Reshaping a minibinder against an LTD domain-containing protein

The starting design is a minibinder of 66 residues whose two helices lie against the strands and loops of its target, an LTD domain-containing protein. All structures and outcomes here are computed, so the effects on binding, however plausible, are unmeasured.

Target sequence: MFVRGFRTLFSAATAAVVLAGTAALAPLPAEAAITVVLSGIQYDPPGTDYRTNAQLNNEFFTVRNISTRPINLSGFRVLDAANHVFVFPRGYVLPGRSTVIVRTGKNRNRALTLYWNQGNYIWNNTGDTARFQTPAGKTFDTCTYTAVAGRYRVGC

Starting binder: MSEEQREINEELGEIADALDFALPNRLEALQNKAEDEGDAARADELDEQLDRLEEIYLAIQRELAQ

Folding the sequences together gives this model.
Amino acid sequence: MFVRGFRTLFSAATAAVVLAGTAALAPLPAEAAITVVLSGIQYDPPGTDYRTNAQLNNEFFTVRNISTRPINLSGFRVLDAANHVFVFPRGYVLPGRSTVIVRTGKNRNRALTLYWNQGNYIWNNTGDTARFQTPAGKTFDTCTYTAVAGRYRVGC
Amino acid sequence: MSEEQREINEELGEIADALDFALPNRLEALQNKAEDEGDAARADELDEQLDRLEEIYLAIQRELAQ
């Protein structure tokens, strides 16, 4: 049973949505853990593997906001299996129905493209798991792939 | 919703799909090449094109979310 990427959605359970307190309590739009997902990984881009910044920027992962509402992703994280961590910048808002690309190398961040600023590849050509986490470190989505000959990207 | 409006929304969706990855990836590759070659002016032009492309994508998504 071999498939492209594996995807697991976990509800982030800050769901003490709450009756409890009136004050604290607009349940955070951190219900965001429900509405943003890993959507893809490009782990083996074509071309010569010289680790130039251009080559590093052909490796990336994507995150999609599947709701119509903008979501503040400040401090949210994506990790590979080896615990390399990308942290979304403070103040970063992903608009509704939009996808952000996070490229491995270096460049200026823009509205829908962010850069991990790494000097080496992150996503293993032989297989890996991405974990999407809240700022508190709770995993709410994952995307797992294994290598398939001729494939360089996976959907989540 | 009229049949005509549905057809327009389908066309907007196809344009949005083309803007989601393929074209931004090609422009990014050209920018990386310009930077590797030391052509700062060209890299800056491509940076502005990427910004505009993302603004267009976001505008289409707002229309489709109605």

On the first helix, Phe21 rests on the target's Thr62 and Ile101, while Asn25 and Glu28 meet the target's Arg103. On the second, Asp47 and Asp51 form salt bridges with the target's Arg108 and Arg110, and Glu54 hydrogen-bonds to the target's backbone from Ala111 to Thr113. Each round swaps binder residues in the best design so far and is judged against that design.

Problem: In the first round, is the Gln61 to Tyr variant predicted to bind worse than the starting design?

Solution: No, it is predicted to bind far better, and Tyr61 is carried forward. Near the end of the second helix, glutamine lies against only the target's Arg97, whereas tyrosine also covers the target's Ser98 and Leu112. The broad ring probably buries more of this surface. The binder also shifts, bringing its Leu64 onto the target's Arg97.

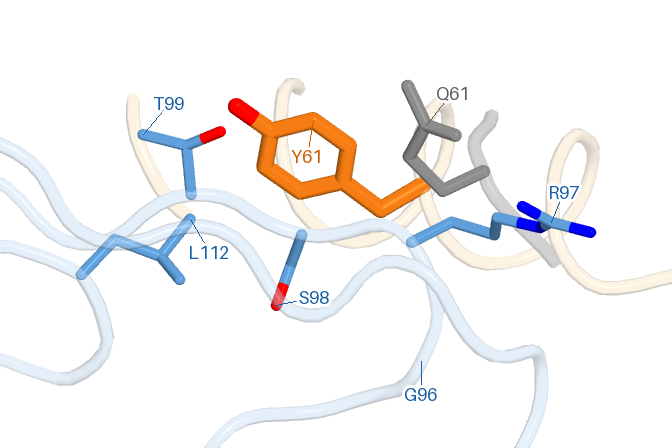
Gln61 to Tyr near the target's Arg97, Ser98 and Leu112, with the old side chain gray, the new one orange and target residues blue. Dashes in these pictures mark polar contacts in a single prediction; some don't hold up in repeat predictions, and the text doesn't count them.

Problem: What does Tyr57 to Leu do to the predicted strength of the complex?

Solution: Nothing notable, so Tyr57 stays. This second-helix tyrosine now only grazes the target's Leu112. Leucine makes fuller contact there, but apparently adds too little to matter.

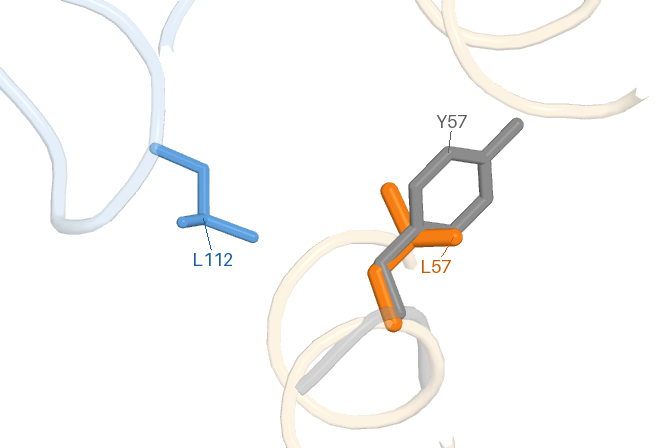
Tyr57 to Leu beside the target's Leu112.

Problem: How do Pro24 to Phe, Asn25 to Gln and Glu28 to Leu rate as a joint modification?

Solution: Very harmful to predicted binding, and they are dropped. On the first helix, Pro24 rests on the target's Ile101, Asn25 hydrogen-bonds to its Arg103, and Glu28 bonds to its Asn57, Arg103, Asn107 and Tyr115. The variant has no reliable placement on the target. Leucine cannot make those polar bonds, a plausible cause, though no swap is tested alone.

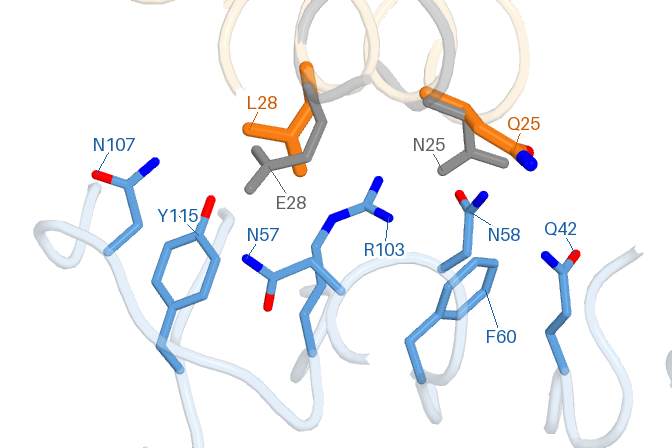
Glu28 to Leu and Asn25 to Gln near the target's Phe60, Arg103 and Tyr115.

Problem: Does Leu58 to Arg weaken or strengthen the modelled association?

Solution: It weakens it greatly, and Leu58 stays. Leucine, on the second helix, sits against the target's Leu112. Arginine lies on the target's Pro95 instead, and the binder's Glu28 loses hydrogen bonds. A long, charged side chain probably suits this nonpolar patch poorly.

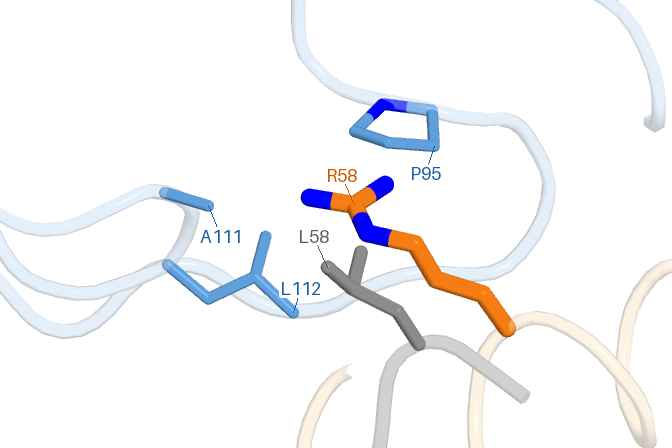
Leu58 to Arg near the target's Pro95, Ala111 and Leu112.

Problem: Is the variant with Glu10 to Ala, Asp17 to Glu and Asp20 to Gln predicted to bind worse than the best design so far?

Solution: No, it is predicted to bind better, and all three are kept. None of these first-helix positions has a steady contact beforehand, and Ala10 gains none. Glu17 now hydrogen-bonds to the target's Thr99, while Gln20 reaches the backbone of the target's Thr99 and Leu112 and lies against its Ile101. The longer side chains may span a gap that aspartate cannot, though the credit belongs to the group.

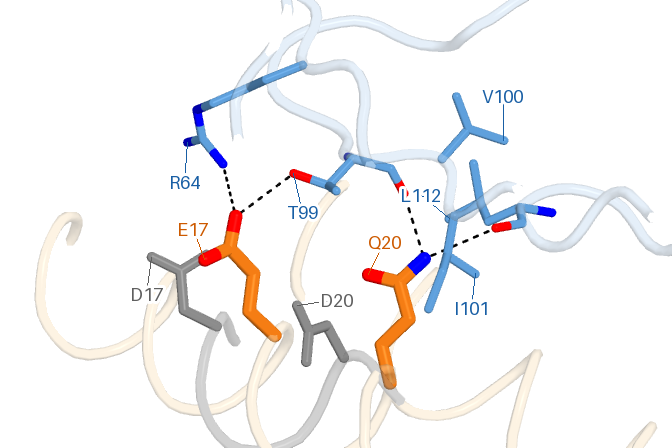
Asp20 to Gln and Asp17 to Glu near the target's Thr99, Ile101 and Leu112, with the old binder laid onto the new pose.

Problem: What does Glu54 to Asp do to the computed strength of the complex?

Solution: It weakens it, so Glu54 stays. The shorter acid keeps hydrogen bonds to the target's Leu112 and Thr113, but no longer reaches the target's Arg110 or Ala111. The binder's Gln20 and Phe21 also lose backbone bonds to the target's Arg103, so the cost may depend on how the first helix sits.

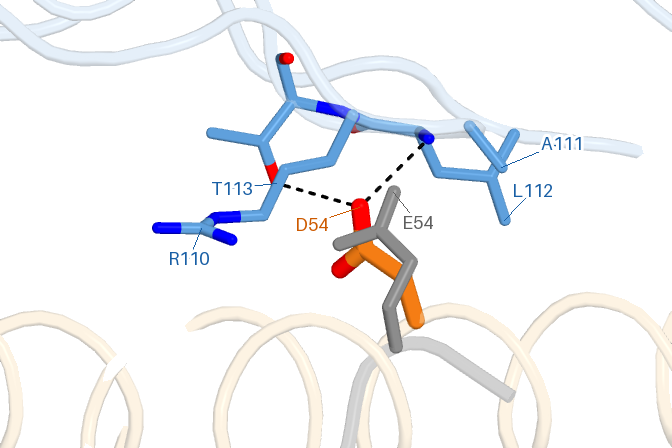
Glu54 to Asp beside the target's Arg110, Ala111, Leu112 and Thr113.

Problem: How do Glu54 to Arg and Tyr61 to Phe rate together?

Solution: Very harmful to predicted binding, and neither is kept. Glu54's bonds to the target's backbone and Tyr61's contacts with the target's Ser98, Thr99 and Leu112 give way to a complex that cannot be modelled reliably. Phenylalanine removes only a hydroxyl, whereas arginine reverses a charge beside the target's Arg110. That makes arginine the likelier cause, though this is unproven.

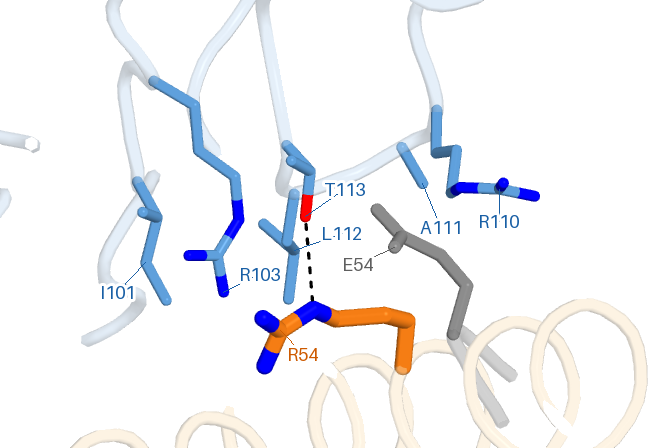
Glu54 to Arg near the target's Arg110, Ala111, Leu112 and Thr113.

Problem: Do Glu17 to Trp, Glu28 to Tyr and Leu50 to Lys weaken or strengthen the predicted association?

Solution: They weaken it sharply and are discarded. Trp17 gives up the bond to the target's Thr99 and only brushes its Arg153. Lys50, on the second helix, loses leucine's contact with the target's Arg110, perhaps through charge repulsion. Tyr28 keeps a bond to the target's Tyr115 and adds contacts with its Ala54, Asn57, Asn58 and Arg103, yet these do not rescue the set.

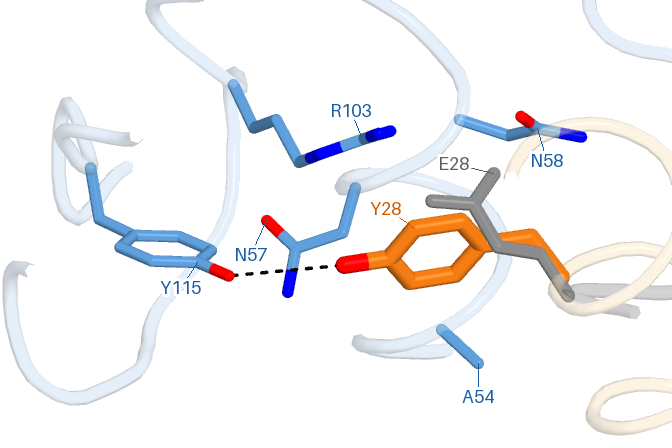
Glu28 to Tyr near the target's Ala54, Asn57, Arg103 and Tyr115, with the old binder laid onto the new pose.

Problem: Is the variant with Phe21 to Val and Pro24 to Asn expected to bind worse than the best design so far?

Solution: No, it is expected to bind better, and both are carried forward. Phe21 covers the target's Phe60, Thr62 and Thr99, while the smaller valine fits against its Phe60 and Ile101. Pro24 hardly reaches the target's Arg103, whereas asparagine hydrogen-bonds to the target's Thr113. Less bulk and the removal of a mid-helix proline may both help the helix settle.

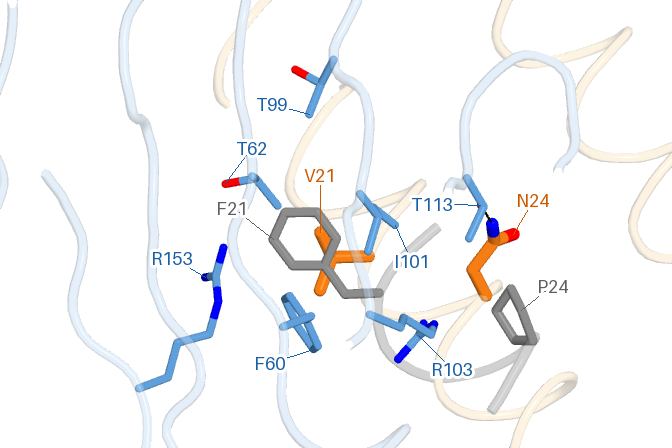
Phe21 to Val and Pro24 to Asn near the target's Phe60, Ile101 and Thr113.

Problem: What do Asp47 to Ser and Leu58 to Trp do to the modelled strength of the complex?

Solution: They weaken it greatly and are dropped. Serine still hydrogen-bonds to the target's Arg108 and Arg110, but cannot make aspartate's salt bridges. Tryptophan moves from the target's Leu112 to its Pro95, as arginine does at this position, and the binder shifts. Lost charge, excess bulk or both could be responsible.

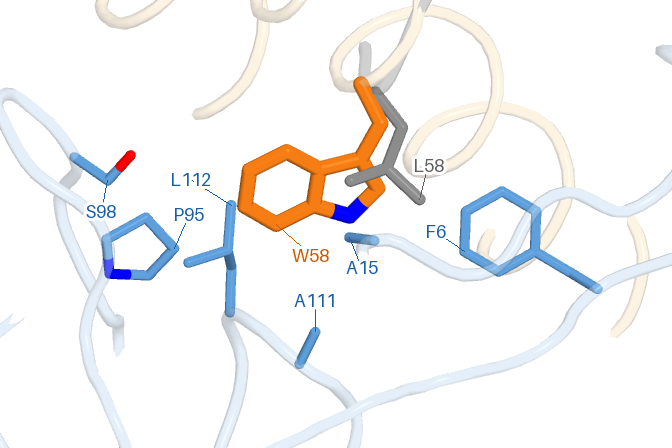
Leu58 to Trp near the target's Pro95, Ala111 and Leu112, with the old binder laid onto the new pose.

Problem: How does Asn32 to His rate as a change to predicted binding?

Solution: Neutral, most likely, so Asn32 stays. Both residues lean from the first helix onto the target's Ala54. Histidine adds a hydrogen bond to the target's Asn57, which may be worth little if water can serve equally well.

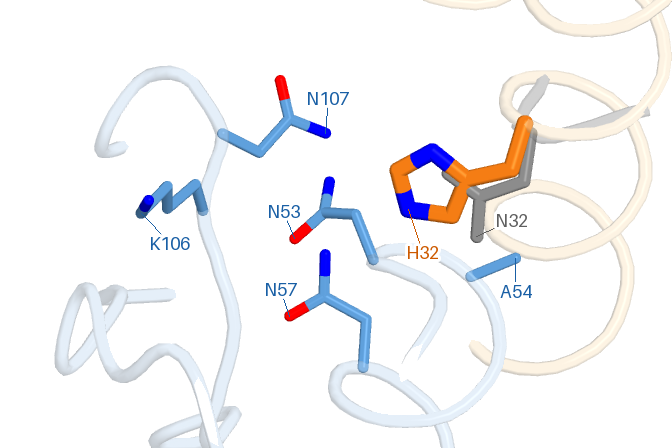
Asn32 to His near the target's Ala54 and Asn57.

Problem: With Val21 and Asn24 now in place, does Glu54 to Asp weaken or strengthen the predicted association?

Solution: It does neither, and Glu54 remains. Aspartate again keeps the target's Leu112 and Thr113 while losing its Arg110 and Ala111. This time the binder's Asn24 gains a bond to the target's Arg103, and Leu58 touches the target's Pro95, which may compensate. The same swap can fare differently in new surroundings.

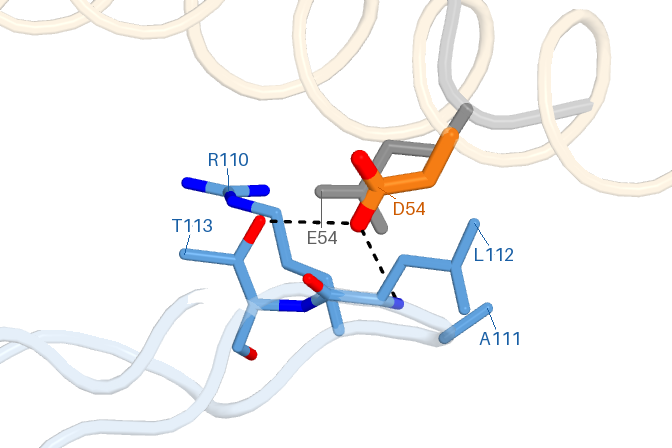
Glu54 to Asp beside the target's Arg110, Ala111, Leu112 and Thr113.

Problem: Is the variant with Glu17 to Gln, Asn32 to Lys and Tyr61 to Met predicted to bind worse than the best design so far?

Solution: Yes, it is predicted to bind far worse, and none is kept. Glu17 bonds to the target's Ser39 and Thr99 and forms a salt bridge with its Arg64, whereas neutral glutamine merely rests on the target's Ile101. Lys32 leaves the target's Ala54, Met61 loses the target's Arg97, and the binder shifts. Any of these losses could contribute.

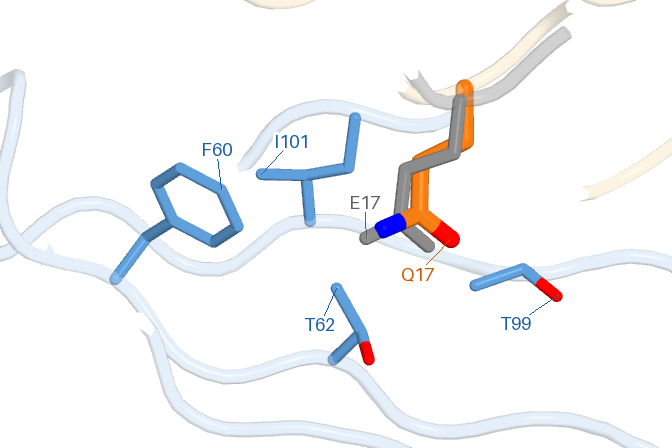
Glu17 to Gln near the target's Thr62, Thr99 and Ile101, with the old binder laid onto the new pose.

Problem: What do Glu17 to Lys, Glu54 to Ala, Leu64 to Met and Ala65 to Ser do to the predicted strength of the complex?

Solution: They weaken it and are set aside. Lys17 still touches the target's Thr99, but glutamate's polar bonds vanish, as they do with alanine at position 54. At the binder's tail, Met64 preserves contact with the target's Arg97, and Ser65 trades some packing for a bond to the target's Gly96 backbone. The missing acids are the likeliest explanation.

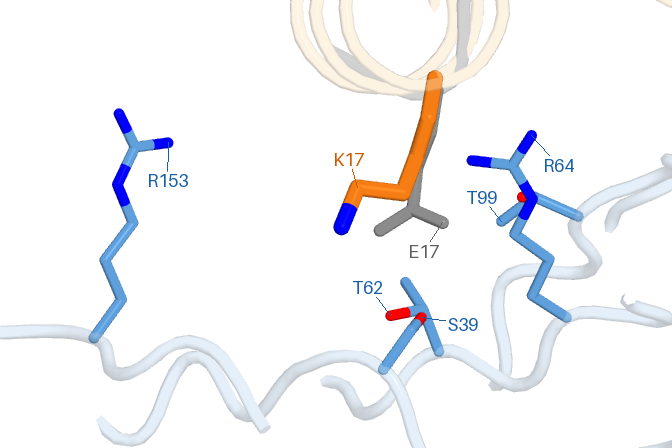
Glu17 to Lys near the target's Ser39, Arg64 and Thr99.

Problem: How do Leu50 to Ala, Glu54 to Met and Leu64 to Pro rate together?

Solution: Very harmful to predicted binding, so all are dropped. Ala50 largely loses leucine's contact with the target's Arg110. Met54 touches the target's Leu112 but makes none of glutamate's hydrogen bonds. Pro64 lets go of the target's Arg97 and may fray the helix end. The second helix thus seems to loosen along its length.

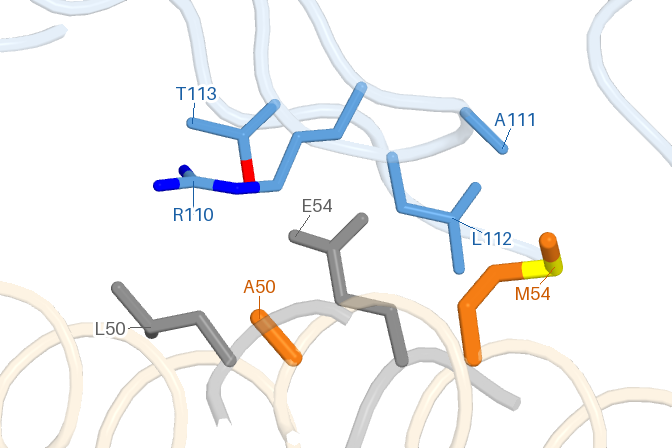
Glu54 to Met and Leu50 to Ala near the target's Arg110, Leu112 and Thr113.

Problem: Does Asp51 to Ser weaken or strengthen the computed association?

Solution: It does neither, and Asp51 stays. Salt bridges with the target's Arg108 and Arg110 give way to a hydrogen bond with Arg108. The binder's Glu28 and Glu54 now pair with that Arg110, probably making up the loss.

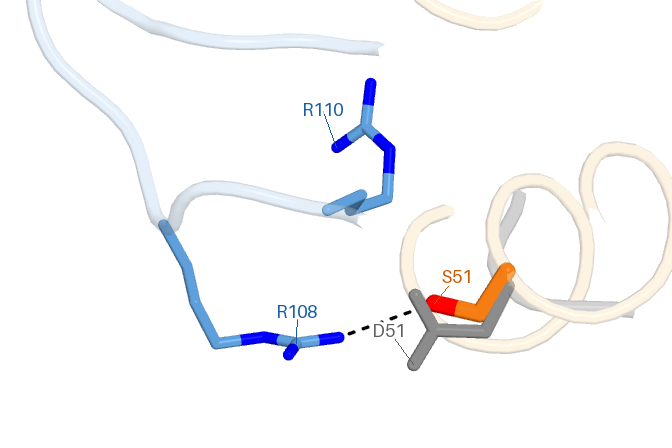
Asp51 to Ser beside the target's Arg108 and Arg110.

Problem: Is the variant with Gly13 to Ala, Ala18 to Glu, Asn25 to Ser and Glu54 to Asp predicted to bind worse than the best design so far?

Solution: No, it is predicted to bind better, and all four are kept. Ala13 trades glycine's backbone bond to the target's Arg64 for contact with its Arg97, and may steady the first helix. Glu18 forms a salt bridge with the target's Arg153, where alanine has no steady contact. Ser25 leaves the target's Phe60 but still bonds to its Arg103, and Asp54 holds the target's Leu112 and Thr113. Since Asp54 alone is neutral in this design, the gain probably involves the first-helix swaps.

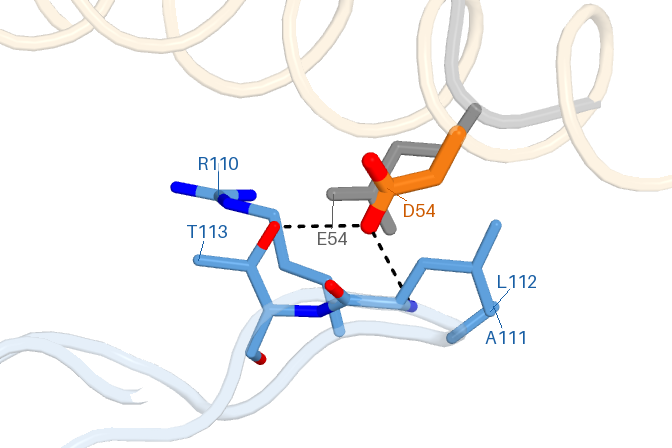
Glu54 to Asp beside the target's Arg110, Ala111, Leu112 and Thr113.

That last variant is the best overall, with a confidently modelled interface and far better predicted binding than the starting design.

Final binder: MSEEQREINAELAEIAEELQVALNSRLEALQNKAEDEGDAARADELDEQLDRLDEIYLAIYRELAQ

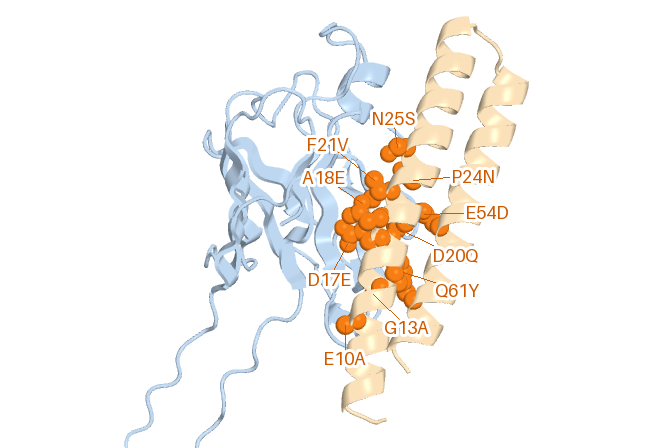
The whole final complex, with the target pale blue, the binder pale orange and side chains that differ from the start as orange spheres.

What does this target want from a binder? On the second helix, the predictions favor tyrosine at 61 across the target's Arg97, Ser98 and Leu112, the clearest single gain, with leucine at 58 beside it. They favor an acid at 54 for the target's backbone around Leu112 and Thr113, with the choice of glutamate or aspartate depending on context. Asp47, Leu50 and Leu64 also appear useful against the target's arginines, though they are changed only in groups. Positions 32, 51 and 57 each tolerate the alternative tried.

On the first helix, the predictions favor glutamates at 17, 18 and 28, facing the target's Arg64, Arg153 and Arg103 respectively. They also favor a compact valine at 21 against the target's Phe60 and Ile101, flanked by hydrogen-bonding Gln20, Asn24 and Ser25, although this evidence comes from combined swaps. They argue against arginine and probably other bulky residues at 58, and against combinations that strip the acid from 17, 28 or 54 or put positive charge beside the target's arginines.